# Fitting a nanobody to a bacterial DeoR-family regulator

An isoleucine on one of the target's helices sits among hydrophobic side chains from all three binding loops, or CDRs, of our starting nanobody. That target is a bacterial DeoR-family transcriptional regulator, possibly just one domain of it.

Target sequence: MAAKDRIQAIKQMVANDKKVTVSNLSGIFQVTEETIRRDLEKLEDEGFLTRTYGGAVLNTAMLTENIHFL

Starting nanobody: QVQLVESGGGSVQAGGSLRLSCAASGRTSSIDVMAWFRQAPGKERENVAVIFLRNGRTYYAESVKGRFTISRDNAKNTVYLQMNSLKPEDTAVYYCAAIIFLTGGYDKGGTITYWGQGTQVTVSS

Predicted structure:
Amino acid sequence: MAAKDRIQAIKQMVANDKKVTVSNLSGIFQVTEETIRRDLEKLEDEGFLTRTYGGAVLNTAMLTENIHFL
Amino acid sequence: QVQLVESGGGSVQAGGSLRLSCAASGRTSSIDVMAWFRQAPGKERENVAVIFLRNGRTYYAESVKGRFTISRDNAKNTVYLQMNSLKPEDTAVYYCAAIIFLTGGYDKGGTITYWGQGTQVTVSS
């Protein structure tokens, strides 16, 4: 599985669930936690999410917009 | 523990369809995710499709989007992989996986993964 496909799936998961963890993603995709941390770093660099101690949450600006629509 | 039994594999011509089943037994109420993986000869095992059992959300590898569908029965003990428009490059052993999230807090975690024995899919041109 190409890293591009995995990163796109992670992006969709964060958009849907608002929060993800490195350990859960490592289990789901059967890759190392270091690989997942690199994927999350790329998505943080794009401004899509904010990394946390053990995972990531949807970017604060995205969360604020979603709250206003709900 | 969890036991997984795949079925539904076989040989088909390109363009054909197959439906794989994965029946889970044992302590199945703890399963958070069911997934299909495949491994072709001489290649690494790859993720094909994922279903989150709580909310039913699904995710697919790009190579199978629009052709494969993962689904589950009402009891959430069996998941399926409907494979349409099969290509020779889909030839592989298909494995079912059940994934349990171990949560102790935000800074701790892990997973337990159970694997089936695999079912062979062969697509001839």

Nothing here is measured: the structures and the effects of mutations all come from computation. Residues are numbered consecutively along each chain, without an antibody numbering scheme.

The isoleucine is target I28, and the binder surrounds it with V33, V50, F52, I99 and F101. Nearby, the target offers nonpolar M13 and F29 alongside polar N16 and acidic D17. We make each design from the parent sequence, meaning the most favored one so far, and compare the two.

## 1. Y59→R

Binder Y59, in CDR2, lies against target Q12 and M13 and hydrogen-bonds to N16. What should we expect from Y59→R?

Binding is likely impaired, so we keep the parent sequence. The model cannot place this variant with confidence. Arginine can donate hydrogen bonds, but its flexible, charged side chain is probably a poor substitute for a flat ring against methionine.

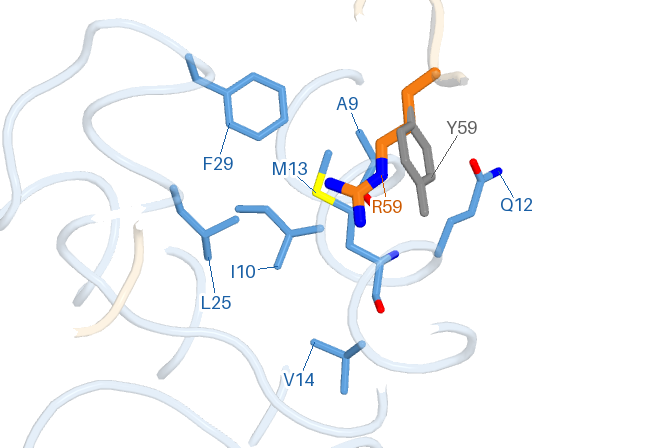
Y59→R laid onto the parent's pose near target Q12 and M13, with the old side chain gray, the new one orange and target residues blue. The close-ups each come from a single predicted structure, whose polar contacts are dashed; the text follows the consensus of the predictions, so the two can differ.

## 2. F101→L

In CDR3, binder F101 rests on target N24 and I28. Does F101→L tend to improve binding or spoil it?

It is predicted to spoil it, and we pass it over. No reliable pose emerges. Leucine is still hydrophobic, which suggests that the size or flatness of the ring matters too.

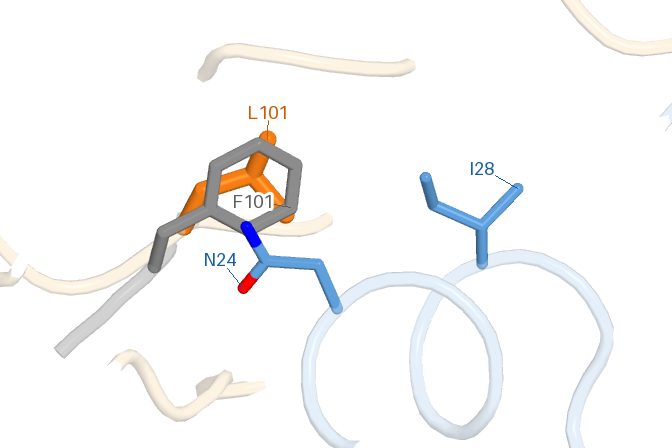
F101→L beside target N24 and I28.

## 3. I99→V

Binder I99, also in CDR3, touches target G27 and I28. Does I99→V cost us anything?

No, it gains predicted binding and becomes the parent sequence. Valine keeps the contact with G27 and gives up I28. Glycine leaves the helix backbone exposed, and a shorter branched side chain may settle there more easily, though the contacts alone do not explain the gain.

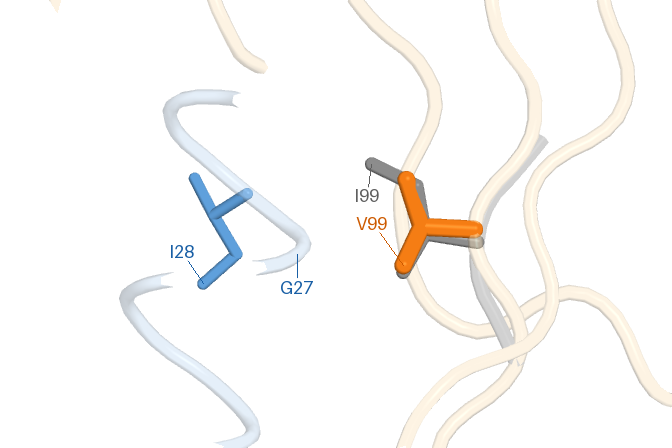
I99→V beside target G27 and I28.

## 4. V99→A/D107→S/T111→E

Within CDR3, binder V99 and T111 both meet target G27, while D107 lies on target Y53. How should V99→A/D107→S/T111→E compare with the parent sequence?

Binding is likely much weaker, and we discard the set. The complex becomes uncertain. Alanine may leave a gap over G27, and glutamate may bring charge too near the helix, but we cannot separate the mutations' effects.

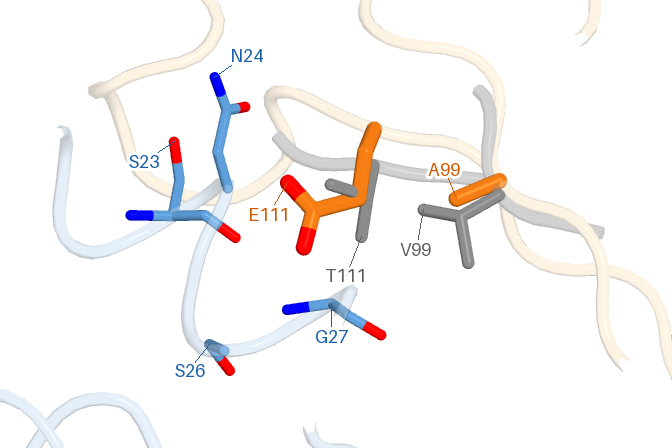
T111→E and V99→A laid onto the parent's pose near target S23, N24, S26 and G27.

## 5. R57→E/V99→S/F101→Y

Binder R57, in CDR2, contacts target N16 and forms a salt bridge with D17. V99 covers target G27, and F101 covers N24 and I28. Will R57→E/V99→S/F101→Y help or hurt?

The prediction is that it hurts badly, so the parent sequence stays. We get no dependable pose. Glutamate would face the like charge of D17, while the other mutations bring hydroxyls into largely nonpolar packing. Any of these could contribute.

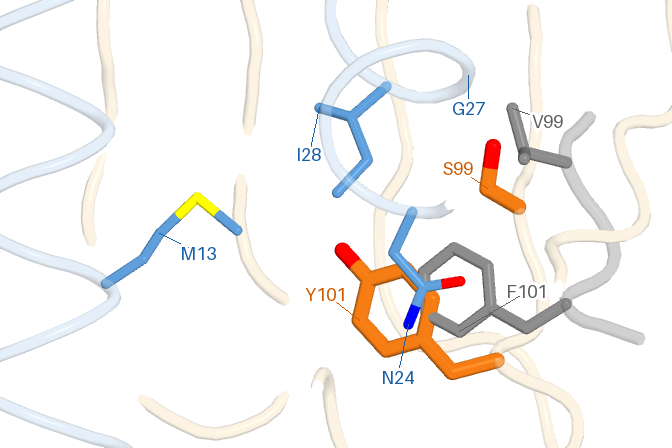
F101→Y and V99→S near target M13, N24, G27 and I28.

## 6. F101→N

We return to the binder ring that spans target N24 and I28. Is there a price for F101→N?

Yes, a large loss of predicted binding rules it out. The model finds no convincing placement. Asparagine is small and polar, and it fares worse than leucine did, so both bulk and hydrophobicity seem useful here.

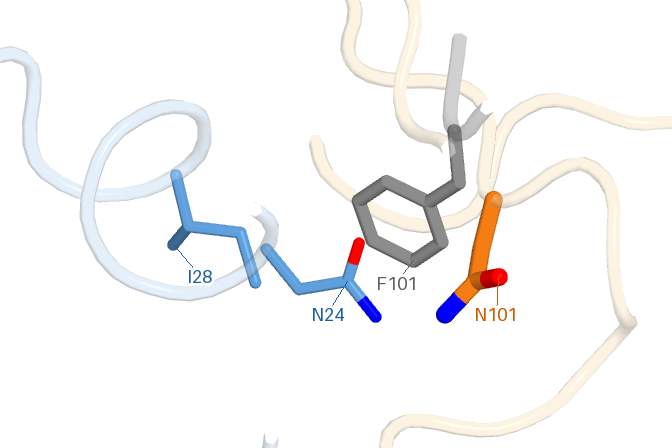
F101→N beside target N24 and I28.

## 7. R57→S

Binder R57 reaches along target N16 to pair with D17. What is the expected outcome of R57→S?

Binding is likely reduced, and arginine stays. Serine only grazes N16, the salt bridge disappears, and binder D107 also loses touch with target Y53. Leaving D17 without its partner is a plausible cause.

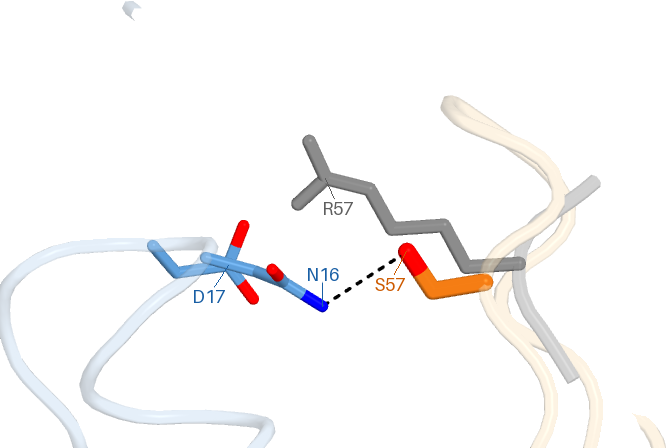
R57→S beside target N16 and D17.

## 8. Y106→R/G109→Y/T111→F

Along CDR3, binder Y106 leans on target K19, G109 brushes S23, and T111 sits against G27. Does Y106→R/G109→Y/T111→F strengthen or weaken binding?

It is expected to weaken it greatly, and none of it is kept. With no trustworthy pose, we can only suggest reasons. Arginine would put positive charge near K19, and the new rings may crowd the helix.

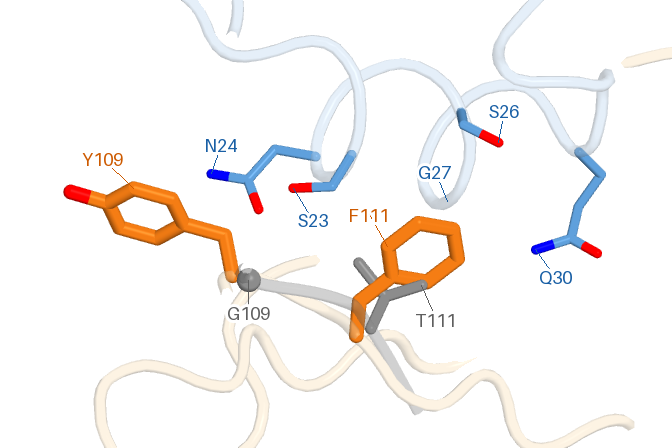
T111→F and G109→Y laid onto the parent's pose near target S23, N24, S26, G27 and Q30.

## 9. R57→N/F101→N/D107→Q

Binder R57 engages target N16 and D17, F101 lies over N24 and I28, and D107 touches Y53. Do we lose anything with R57→N/F101→N/D107→Q?

Yes, predicted binding falls sharply, and the parent sequence stands. The placement is again unreliable. F101→N caused a large loss by itself, so this design tells us little about its companions.

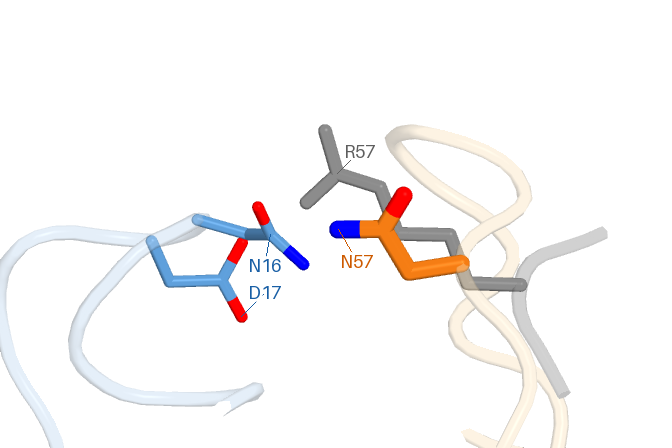
R57→N beside target N16 and D17.

## 10. G105→P

Binder G105, in CDR3, makes no lasting contact with the target. Where should G105→P leave us?

Binding is likely improved, and we carry proline forward. It makes no lasting contact either, and binder D107 slips off target Y53, so the contacts offer no explanation. Proline restricts the backbone and may steady a useful loop shape.

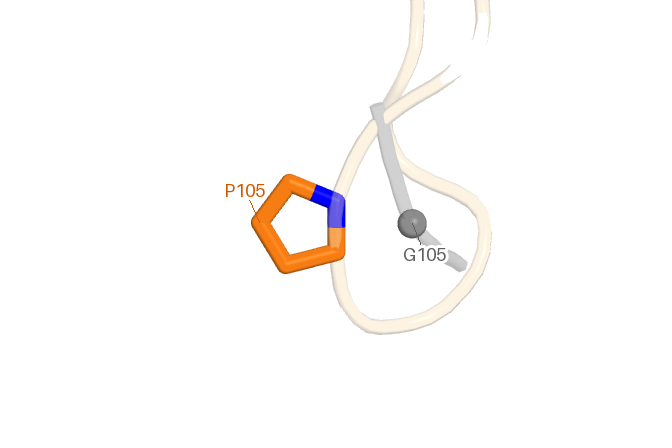
G105→P, with no target residue close enough to be drawn.

## 11. F52→L/R57→N/K108→Q

In CDR2, binder F52 meets target M13 and I28, and R57 meets N16 and D17. In CDR3, K108 rests on target Y53. Is F52→L/R57→N/K108→Q good or bad for binding?

The model favors it, and it becomes the parent sequence. Q108 stays on Y53, but L52 only skims D17 and I28, and N57 only skims N16 and D17. Binder N47 loses contact with target F29, while binder N55 gains a hydrogen bond to D17.

That bond may partly replace the salt bridge, and removing lysine's charge may help near target K19. We cannot credit any single mutation.

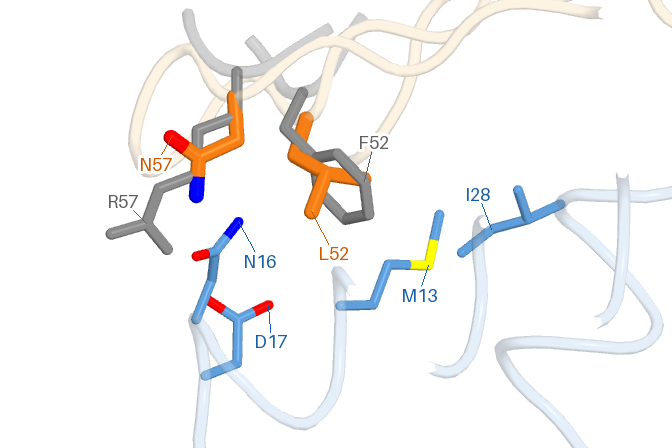
R57→N and F52→L near target M13, N16, D17 and I28.

## 12. Y59→Q

Binder Y59 now covers target A9, Q12 and M13 while hydrogen-bonding to N16. Does Y59→Q cost us binding?

Yes, the predicted loss is large, and we keep tyrosine. The model settles on no clear pose. Glutamine can form hydrogen bonds, but presumably lacks the broad surface this stretch of helix needs.

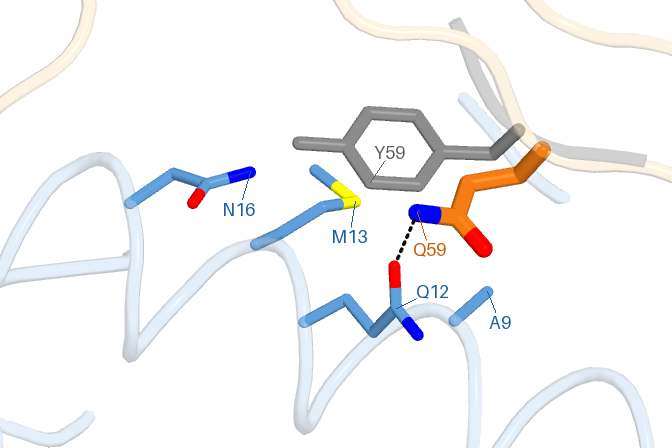
Y59→Q near target A9, Q12, M13 and N16.

## 13. Y59→L

Consider the same binder tyrosine, with its ring on target A9, Q12 and M13 and its bond to N16. What do we expect of Y59→L?

Binding is likely far weaker, so tyrosine remains. This pose is also doubtful. Leucine offers nonpolar surface but no side-chain hydrogen bond. Together with arginine and glutamine, it suggests that the position benefits from having both a ring and a polar tip.

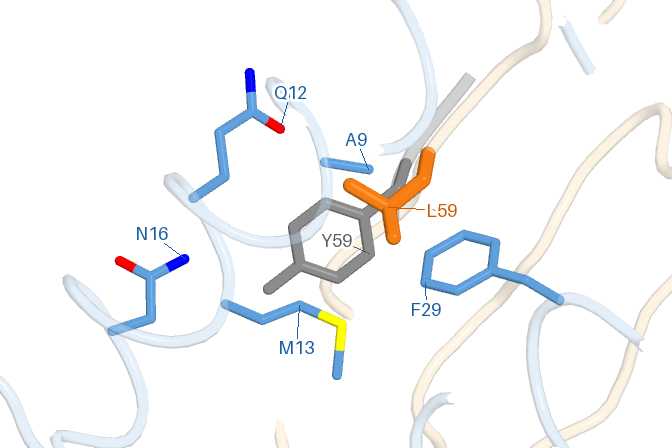
Y59→L near target A9, Q12, M13, N16 and F29.

## 14. Q108→W/G109→Y/T111→N

Binder Q108 lies on target Y53, G109 is just within reach of S23, and T111 contacts G27. Does Q108→W/G109→Y/T111→N improve binding or spoil it?

It is predicted to spoil it severely, and we set it aside. W108 and Y109 make only glancing contact with S23, and N111 trades G27 for a hydrogen bond to the S23 backbone. Neither W108 nor binder Y106 holds on to Y53. The added bulk may rearrange the loop at a cost the new bond cannot repay.

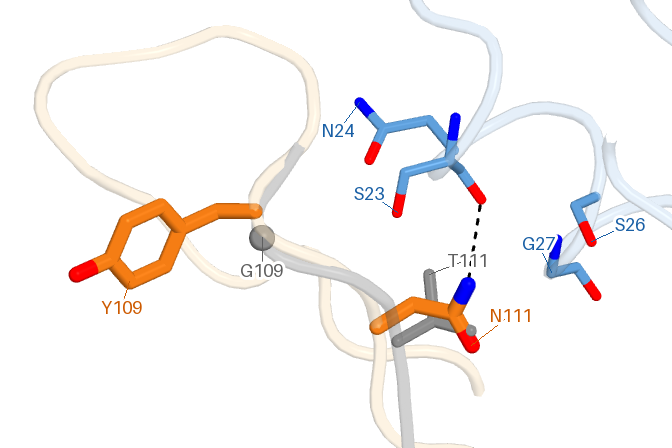
T111→N and G109→Y near target S23, N24, S26 and G27.

## 15. V50→I/L52→F/N57→R

In CDR2, binder V50 touches target I28, L52 lightly meets D17 and I28, and N57 lightly meets N16 and D17. Do we give up any binding with V50→I/L52→F/N57→R?

No, predicted binding rises, and this is our new parent sequence. I50 reaches F29 as well as I28, and F52 again covers M13 and I28. R57 lies along N16, hydrogen-bonds to its backbone and restores the salt bridge with D17, while binder N55 releases D17.

Fuller packing and charge pairing probably help, though their shares are unknown. Of the mutations in design 11, only K108→Q survives.

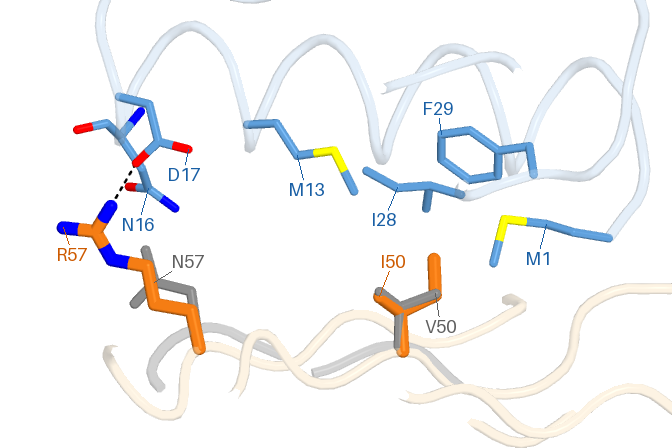
V50→I and N57→R near target M1, M13, N16, D17, I28 and F29.

## 16. V33→F

Binder V33, in CDR1, sits against target I28. How should V33→F fare against the parent sequence?

Binding is likely much impaired, and valine stays. No well-defined complex results. The space around I28 is already well occupied, so another ring probably does not fit.

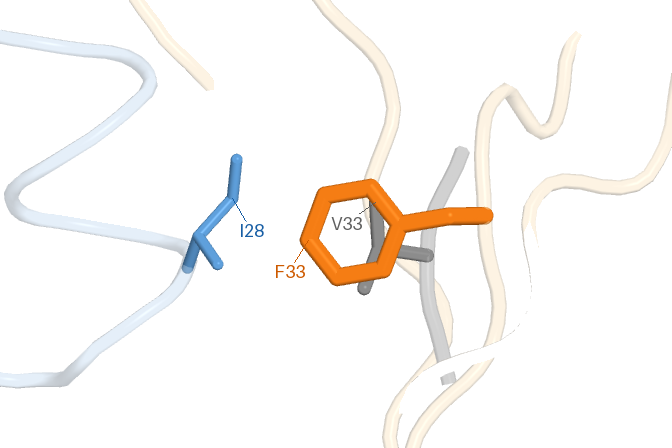
V33→F beside target I28.

## What the target wants

Design 15 is the best overall, carrying V50→I/I99→V/G105→P/K108→Q relative to the start. Its predicted binding is far better, and its interface is modelled with confidence.

Final nanobody: QVQLVESGGGSVQAGGSLRLSCAASGRTSSIDVMAWFRQAPGKERENVAIIFLRNGRTYYAESVKGRFTISRDNAKNTVYLQMNSLKPEDTAVYYCAAVIFLTGPYDQGGTITYWGQGTQVTVSS

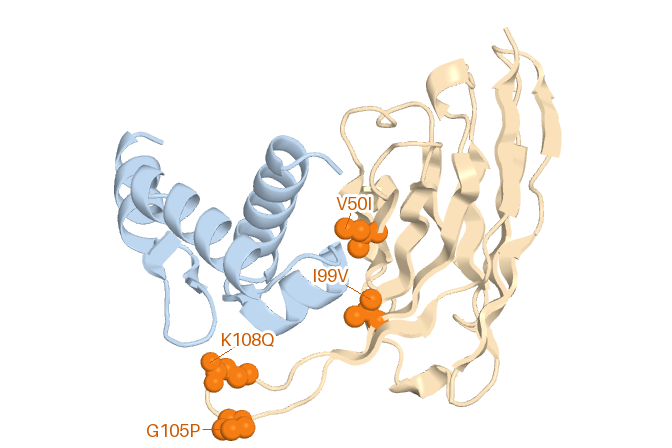
The final complex, with the target pale blue, the binder pale orange and side chains that differ from the start as orange spheres.

The predictions favor a closely fitted hydrophobic surface around target G27, I28 and F29. The binder supplies compact valines at 33 and 99, isoleucine at 50, and phenylalanines at 52 and 101. The evidence for a ring is strongest at 101, since 50 and 52 change only in combinations.

At the neighboring helix, they favor binder Y59 for packing and hydrogen bonding together, and a partner for target D17, supplied here by R57. In CDR3 they favor P105, with Y106 and Q108 on target Y53 and D107 forming a salt bridge to K19. Binder F37, T113 and W115 meet target Q30, although only T113 hydrogen-bonds to it and none of these is varied.

The predictions argue against replacing binder Y59 or F101 with nonaromatic residues, putting a ring at 33, or shortening R57 without another partner for D17. More tentatively, they discourage bulky side chains around binder 109 and 111, where the loop runs close to the target helix.